An exposed β-strand next to a nonpolar patch poses a mixed chemical problem: a binder has to satisfy backbone hydrogen bonds, cover leucines and aromatic rings, and accommodate the charges around them. Here that site belonged to an AraC family transcriptional regulator from Pseudomonadota, and the binder was a nanobody. All structures and changes in binding described here were predicted, and none was measured.

The target, possibly a single domain of the protein: MIPGGRCAVLRVVGNTDNLEPAALYLYRDWLPASGEEVRDFPLYCQRLAFLPEVPEHEAIAELFLPLK

The starting nanobody: QVQLVESGGGVVQPGRSLRLSCAASGSTSTIYSMGWYRQAPGKQRELVASIIVITGSTNYADSVKGRFTISRDNSKNTMYLQMNSLKPEDTAVYYCYALAVVVPDGDDDPDPEYWGQGTQVTVSS

Predicted complex (target, then binder):
Amino acid sequence: MIPGGRCAVLRVVGNTDNLEPAALYLYRDWLPASGEEVRDFPLYCQRLAFLPEVPEHEAIAELFLPLK
Amino acid sequence: QVQLVESGGGVVQPGRSLRLSCAASGSTSTIYSMGWYRQAPGKQRELVASIIVITGSTNYADSVKGRFTISRDNSKNTMYLQMNSLKPEDTAVYYCYALAVVVPDGDDDPDPEYWGQGTQVTVSS
């Protein structure tokens, strides 16, 4: 179940290998500059478009970082 | 708010080169990645190239690998697509796009994607 509340959302395009750098970016670069504070719930991912409907390089996922 | 403006399109002969530019303005510090899509008449829009701003990591469609190079000038918030060895099948409207982090405050927040108006590239003898 997805927890309620605010999240930072980042859309990631391409191979699933792109998800880790995006997650690191949210925690290491975006969050410190944002003034936000994370909830005690891990970052999660939802896939929006993927094989076979689209080629892998056009796949779309979104990362959600729960915020207080 | 991020605004994107493309330039550099035109008509060229096969085998020639063009360089597209995409200037970003507004809240550019929130941009995570930028890239180019293209759409030819009667075809679906396809990803051409993308670049992750902070790492410089690039991704290319197979059809353009070795011919196109995406790059970014950090000091100008401008992305470039160098298109070499152009072929008639590269004819399309090329769109700049950007992905940024958003924090929705309700159901009416915009998509994290930003798009330019497009620039026409025509490769014809």

Residues were numbered sequentially along each chain, not by an antibody scheme. At the start, the binder's CDR3 paired with the target strand at Val9 and reached across to Trp30 and Arg11. Binder Tyr32 in CDR1 and Ile54 in CDR2 lay against the helix carrying target Tyr25, while framework Leu47 met target His57 and Glu58. This nanobody was the first lead, and each design was built on and compared with the current lead.

Changing glycine 106 to asparagine in CDR3 left the score about level. Neither residue kept a steady contact with the target, so the added amide had no evident partner, and the glycine stayed.

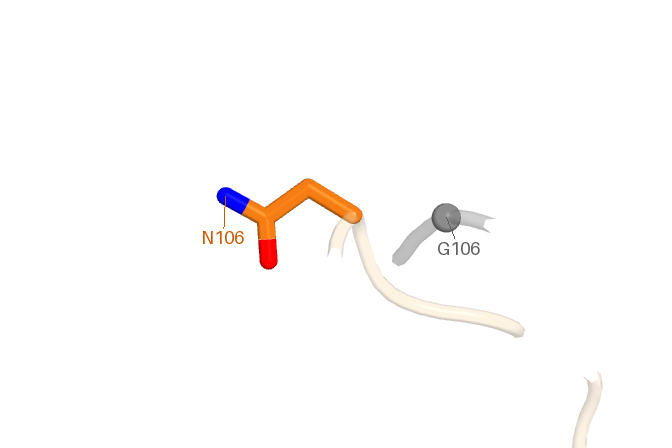
Glycine 106 to asparagine, with the old residue gray and the new one orange; target residues, blue in close-ups, were too distant to be drawn here. These views use one predicted model apiece and draw its polar contacts as dashes; the text counts only contacts that most of the models share.

A design combining tyrosine 32 to leucine with alanine 100 to glutamate in CDR3 was far inferior by the score. Binder Tyr32 had rested on target Leu10, Ala22 and Tyr25 and hydrogen-bonded to the Ala22 backbone, while binder Ala100 had only grazed target Val9 and Leu10. The variant could not be placed reliably. Losing the ring, putting a charge beside nonpolar residues, or both may have been responsible.

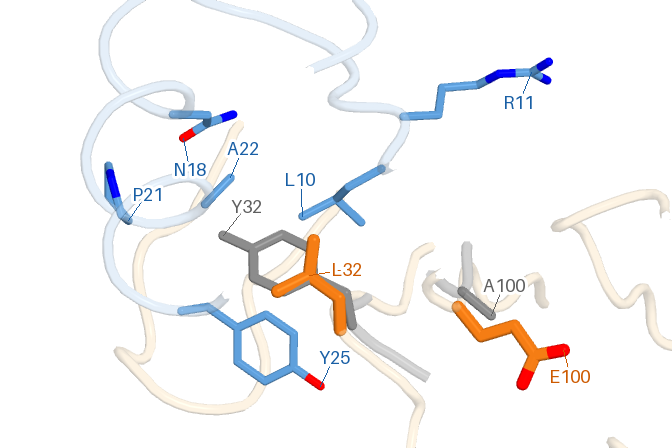
Tyrosine 32 to leucine and alanine 100 to glutamate, with target Leu10, Arg11, Ala22 and Tyr25.

Tyrosine 32 to methionine, together with valine 101 to methionine in CDR3, also proved far inferior. Binder Val101 had nestled against target Leu10, Leu26 and Trp30. Both replacements were nonpolar, yet no dependable binding mode emerged, which suggested that shape mattered as well as hydrophobicity at one or both positions.

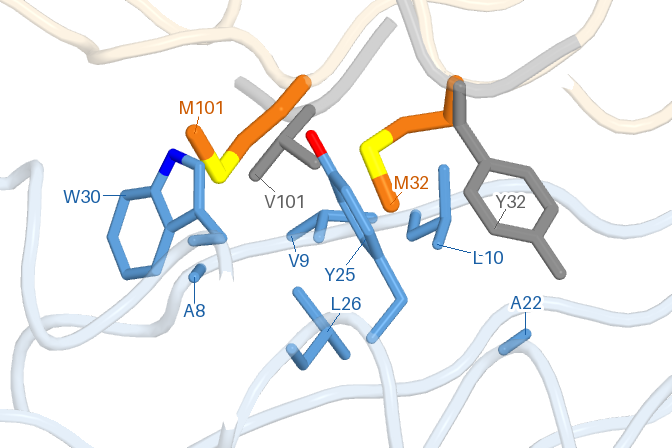
Valine 101 to methionine and tyrosine 32 to methionine, laid onto the earlier pose beside target Leu10, Tyr25, Leu26 and Trp30.

In CDR2, asparagine 59 to threonine made little difference to the score. The asparagine had brushed target His57, and threonine found no lasting partner. Binder Leu47 also lost its packing on target His57 and Glu58, hinting that this packing contributed little. The lead was unchanged.

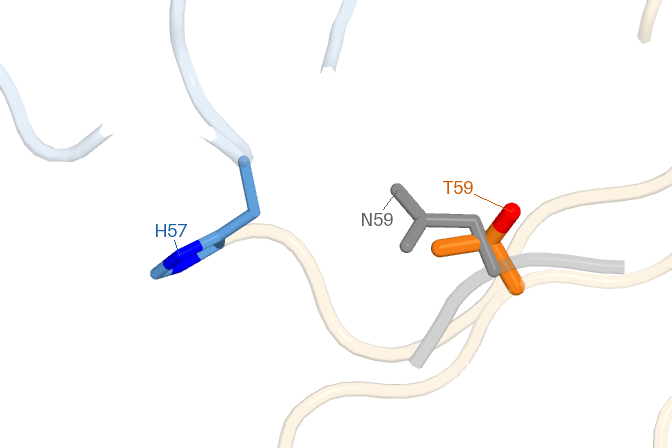
Asparagine 59 to threonine, with target His57.

Substituting valine 101 to tyrosine and glutamate 113 to tryptophan, both in CDR3, gave a far inferior design. The valine had occupied the nonpolar patch, and the glutamate had formed a salt bridge with target Arg11. Crowding by the larger rings and loss of the charge pair were plausible causes, but the modelled complex was too uncertain to show either.

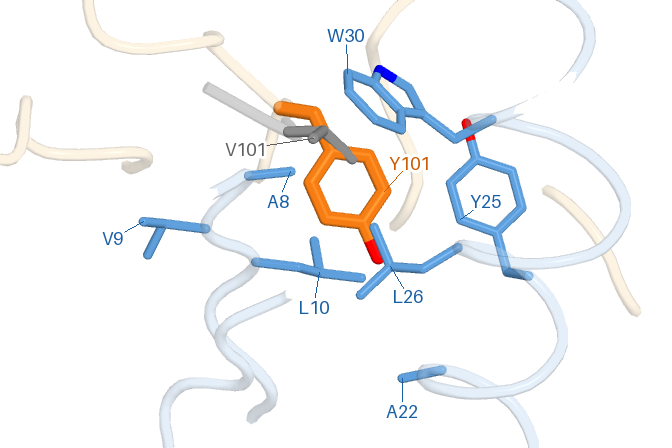
Valine 101 to tyrosine, laid onto the earlier pose beside target Leu10, Tyr25, Leu26 and Trp30.

Asparagine 59 to aspartate, with proline 104 to arginine in CDR3, was superior by the score. Binder Asp59 had no steady contact. Binder Arg104 kept proline's packing on target Val9 and added a salt bridge to Glu62 and a backbone hydrogen bond to Cys7, although it lay near the like charge of target Arg11. Binder Asp105 gained packing on target Arg6, while binder Val103 lost it on target Ala8.

Replacing proline frees a backbone NH, which may have helped extend the strand pairing. The contacts pointed to position 104, but neither substitution was tested alone. Both were carried forward in the new lead.

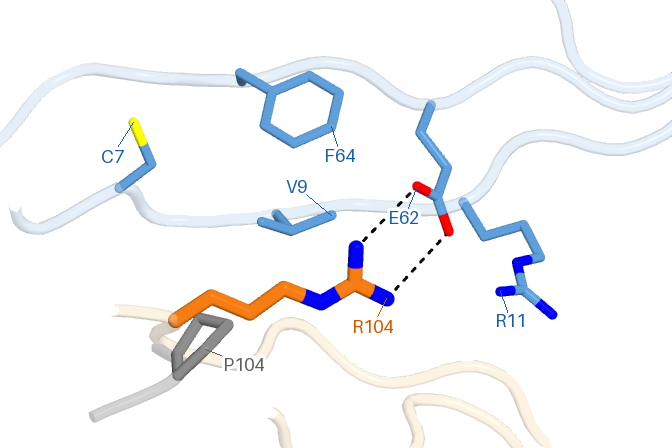
Proline 104 to arginine, with target Cys7, Val9, Arg11, Glu62 and Phe64.

Pairing tyrosine 32 to leucine with arginine 104 to isoleucine produced a design far inferior to the current lead. Binder Leu32 reached only target Leu10, giving up the helix contacts. Binder Ile104 kept the backbone bond and lay against target Cys7, Val9 and Phe64, but could not form the salt bridge to Glu62. Either loss could have outweighed the added nonpolar contact.

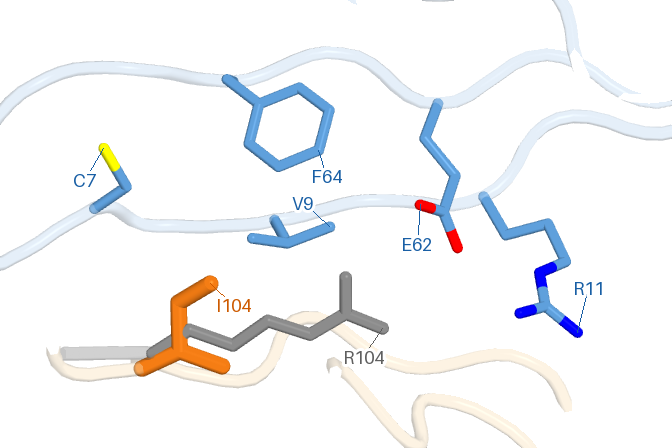
Arginine 104 to isoleucine, with target Cys7, Val9, Glu62 and Phe64.

On its own, valine 102 to tryptophan in CDR3 was inferior by the score. Both residues bonded to target Val9 through the backbone, and binder Arg104 gained contact with target Phe64, so the contacts did not explain the decline. Valine's β-branched side chain favors an extended backbone and may have supported the pairing better.

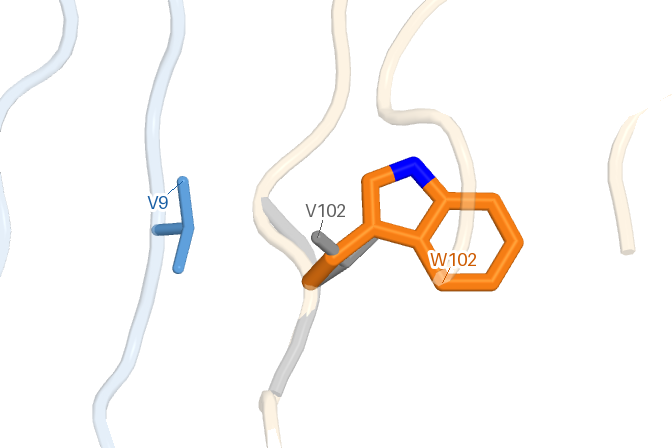
Valine 102 to tryptophan, with target Val9.

The design with tyrosine 32 to tryptophan and valine 101 to glutamate came out far inferior. Binder Trp32 covered target Leu10, Val12, Ala22 and Tyr25 and bonded to the Arg11 backbone. Binder Glu101 hydrogen-bonded to target Tyr25 and Trp30 and still lay against Trp30, but lost Leu10 and Leu26. Those bonds may not have repaid the cost of taking a carboxylate out of water.

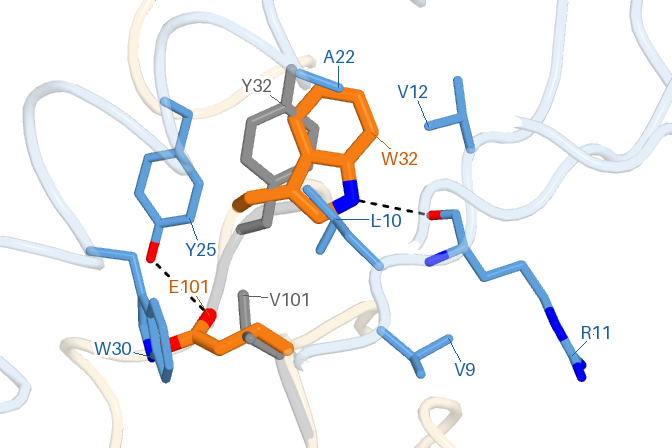
Tyrosine 32 to tryptophan and valine 101 to glutamate, with target Leu10, Arg11, Ala22, Tyr25 and Trp30.

Tyrosine 32 to valine plus aspartate 105 to glutamate in CDR3 was inferior to the current lead. Binder Glu105 added a salt bridge to target Arg6. Binder Val32 still touched target Leu10 and Tyr25 but lost both the packing and the hydrogen bond at Ala22, perhaps a greater loss than the new charge pair could offset.

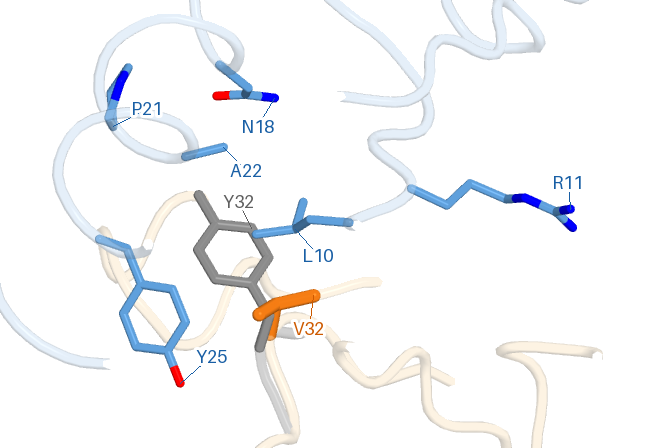
Tyrosine 32 to valine, with target Leu10, Ala22 and Tyr25.

With leucine 99 to asparagine in CDR3, the score was essentially unchanged. Either side chain rested on target Arg11, so that contact apparently tolerated a polar residue of similar size. The current lead kept its leucine.

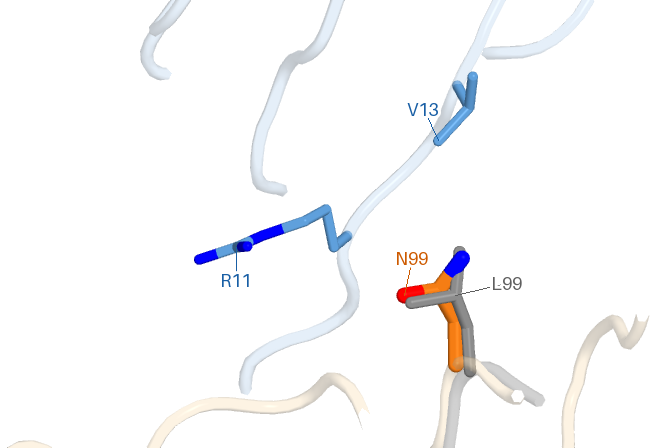
Leucine 99 to asparagine, with target Arg11 and Val13.

The single substitution tyrosine 32 to asparagine was inferior by the score. Like valine, asparagine retained target Leu10 and Tyr25 but did not reach Ala22. This time the cost belonged to position 32 alone, and it probably reflected a side chain too small to span strand and helix fully.

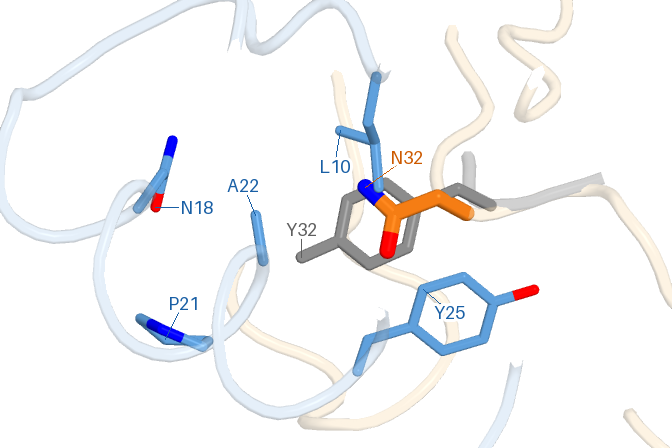
Tyrosine 32 to asparagine, with target Leu10, Ala22 and Tyr25.

Tyrosine 32 to tryptophan alone scored on a par with the current lead and was not adopted. The indole covered target Leu10, Pro21, Ala22 and Tyr25 without tyrosine's hydrogen bond, suggesting that broad aromatic packing could suffice. The result also implicated binder Glu101 in the large decline seen when those two substitutions were combined.

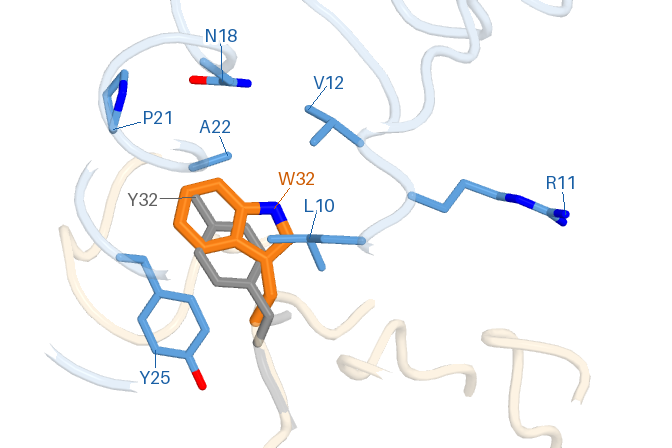
Tyrosine 32 to tryptophan, with target Leu10, Pro21, Ala22 and Tyr25.

Changing valine 101 to asparagine and valine 102 to leucine made the design far inferior. Binder Leu102 preserved the backbone bond to target Val9. Binder Asn101 bonded to that same residue's backbone and touched target Trp30, but lost Leu10 and Leu26. As with glutamate, a polar group seemed a poor exchange for nonpolar packing, though position 102 may have shared the blame.

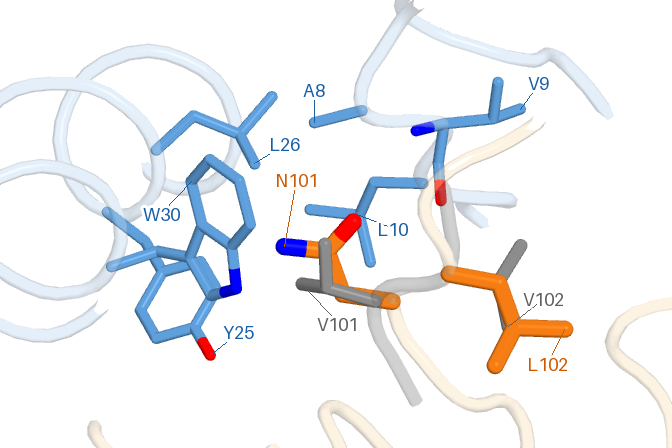
Valine 101 to asparagine and valine 102 to leucine, with target Val9, Leu10, Leu26 and Trp30.

A design carrying tyrosine 32 to glycine and valine 101 to proline was inferior by the score. Binder Gly32 made only glancing contact with target Tyr25, whereas binder Pro101 sat against target Leu10, Tyr25, Leu26 and Trp30. Compact, nonpolar proline kept the patch covered, which may explain why this design fell less than the others altered at position 101.

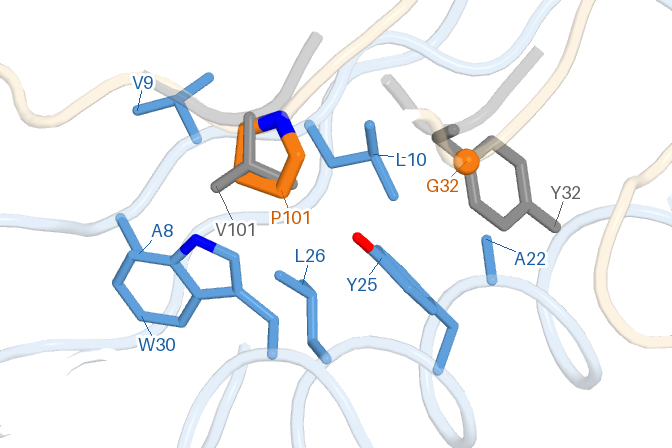
Valine 101 to proline and tyrosine 32 to glycine, with target Leu10, Tyr25, Leu26 and Trp30.

Valine 102 to aspartate with aspartate 105 to isoleucine was likewise inferior. The backbone bond to target Val9 and the packing on target Arg6 both survived, leaving no explanation in the contacts. Aspartate's low preference for strands was one possible cause, and the loss of a negative charge near Arg6 another.

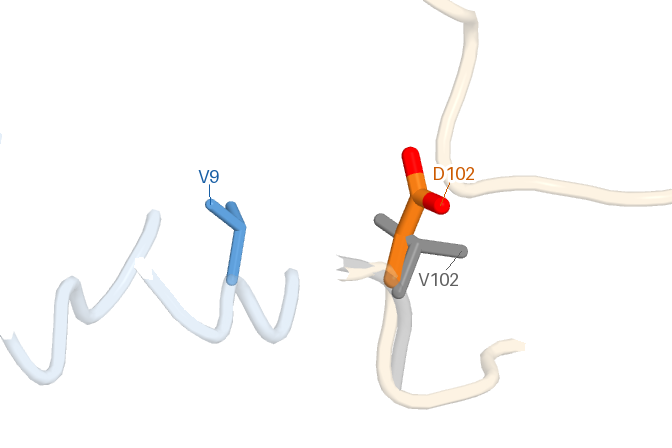
Valine 102 to aspartate, with target Val9.

Two CDR3 substitutions, valine 103 to isoleucine and glutamate 113 to threonine, together proved superior by the score. Binder Ile103 met target Trp30 and Leu67 as valine had, perhaps filling the space better with its extra carbon. Binder Thr113 replaced the salt bridge to target Arg11 with a hydrogen bond. Their contributions could not be separated, and both entered the new lead.

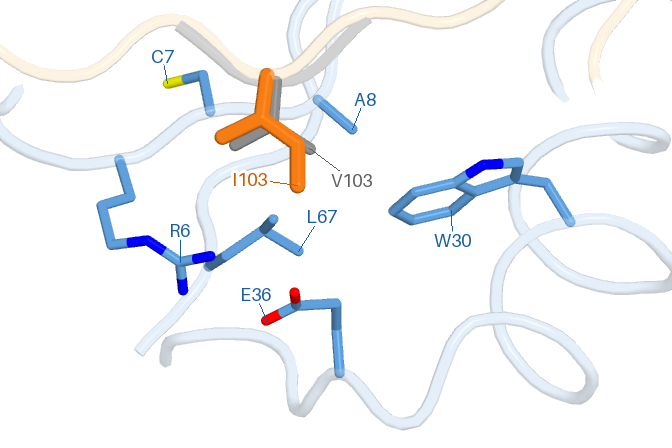
Valine 103 to isoleucine, with target Ala8, Trp30 and Leu67.

Made on this background, leucine 99 to asparagine was superior to the current lead and was kept. The leucine had touched target Arg11 and Val13, while asparagine touched only Arg11, and a salt bridge between binder Asp105 and target Arg6 was lost. These changes did not account for the gain. Since the same substitution had been neutral earlier, its effect may have depended on binder Thr113, which also contacted target Arg11.

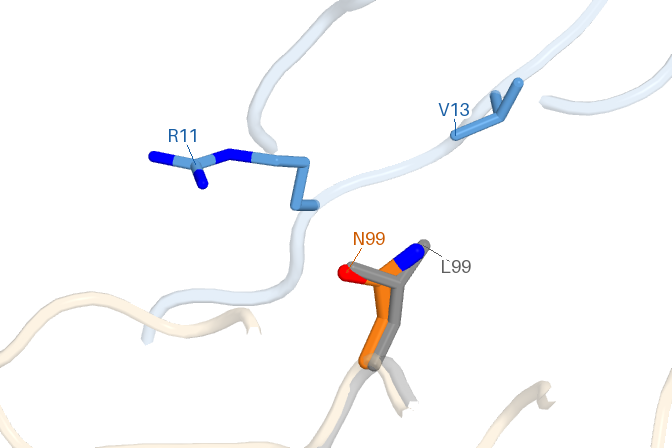
Leucine 99 to asparagine, beside target Arg11 and Val13.

Alanine 100 to valine brought no appreciable change in the score. Both side chains only skimmed target Val9 and Leu10, so the added bulk apparently found nothing to fill, and alanine was retained.

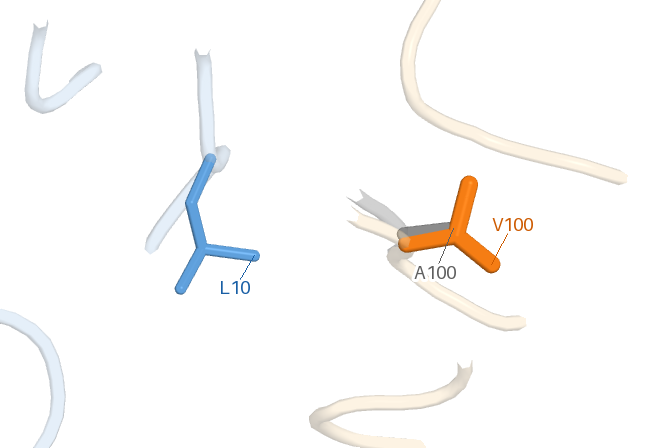
Alanine 100 to valine, with target Leu10.

The best design overall carried asparagine 59 to aspartate, leucine 99 to asparagine, valine 103 to isoleucine, proline 104 to arginine and glutamate 113 to threonine. It was far superior to the starting nanobody by the score, and its interface was predicted with confidence.

Its sequence: QVQLVESGGGVVQPGRSLRLSCAASGSTSTIYSMGWYRQAPGKQRELVASIIVITGSTDYADSVKGRFTISRDNSKNTMYLQMNSLKPEDTAVYYCYANAVVIRDGDDDPDPTYWGQGTQVTVSS

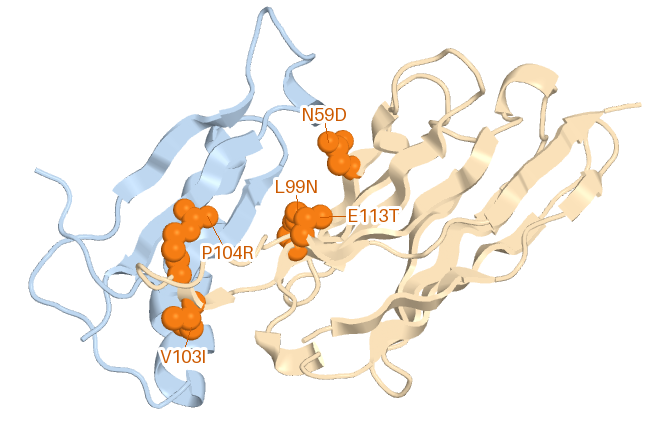
The whole final complex, with the target pale blue, the binder pale orange and the side chains that differ from the start as orange spheres.

The predictions favored a binder whose CDR3 paired with the target strand, through backbone bonds from position 102 to target Val9 and from position 104 to target Cys7. Along that stretch they favored compact, nonpolar valine at 101 against target Leu10, Leu26 and Trp30, and valine at 102. Isoleucine at 103 against target Trp30 and Leu67, and arginine at 104 reaching target Glu62, were also favored, although each arrived with a second substitution. Binder position 32 did best with a large aromatic side chain, tyrosine or tryptophan, spanning target Leu10, Ala22 and Tyr25. Around target Arg11, the preferred arrangement combined the binder's neutral, polar Asn99 and Thr113 with packing from Pro112 and a salt bridge from Asp111.

The predictions disfavored designs with a smaller or nonaromatic residue at binder position 32, a polar, charged or bulky one at 101, or a replacement for valine at 102, though much of that evidence came from paired substitutions. Threonine at 59, valine at 100 and asparagine at 106, all with little or no target contact, offered no predicted gain in binding.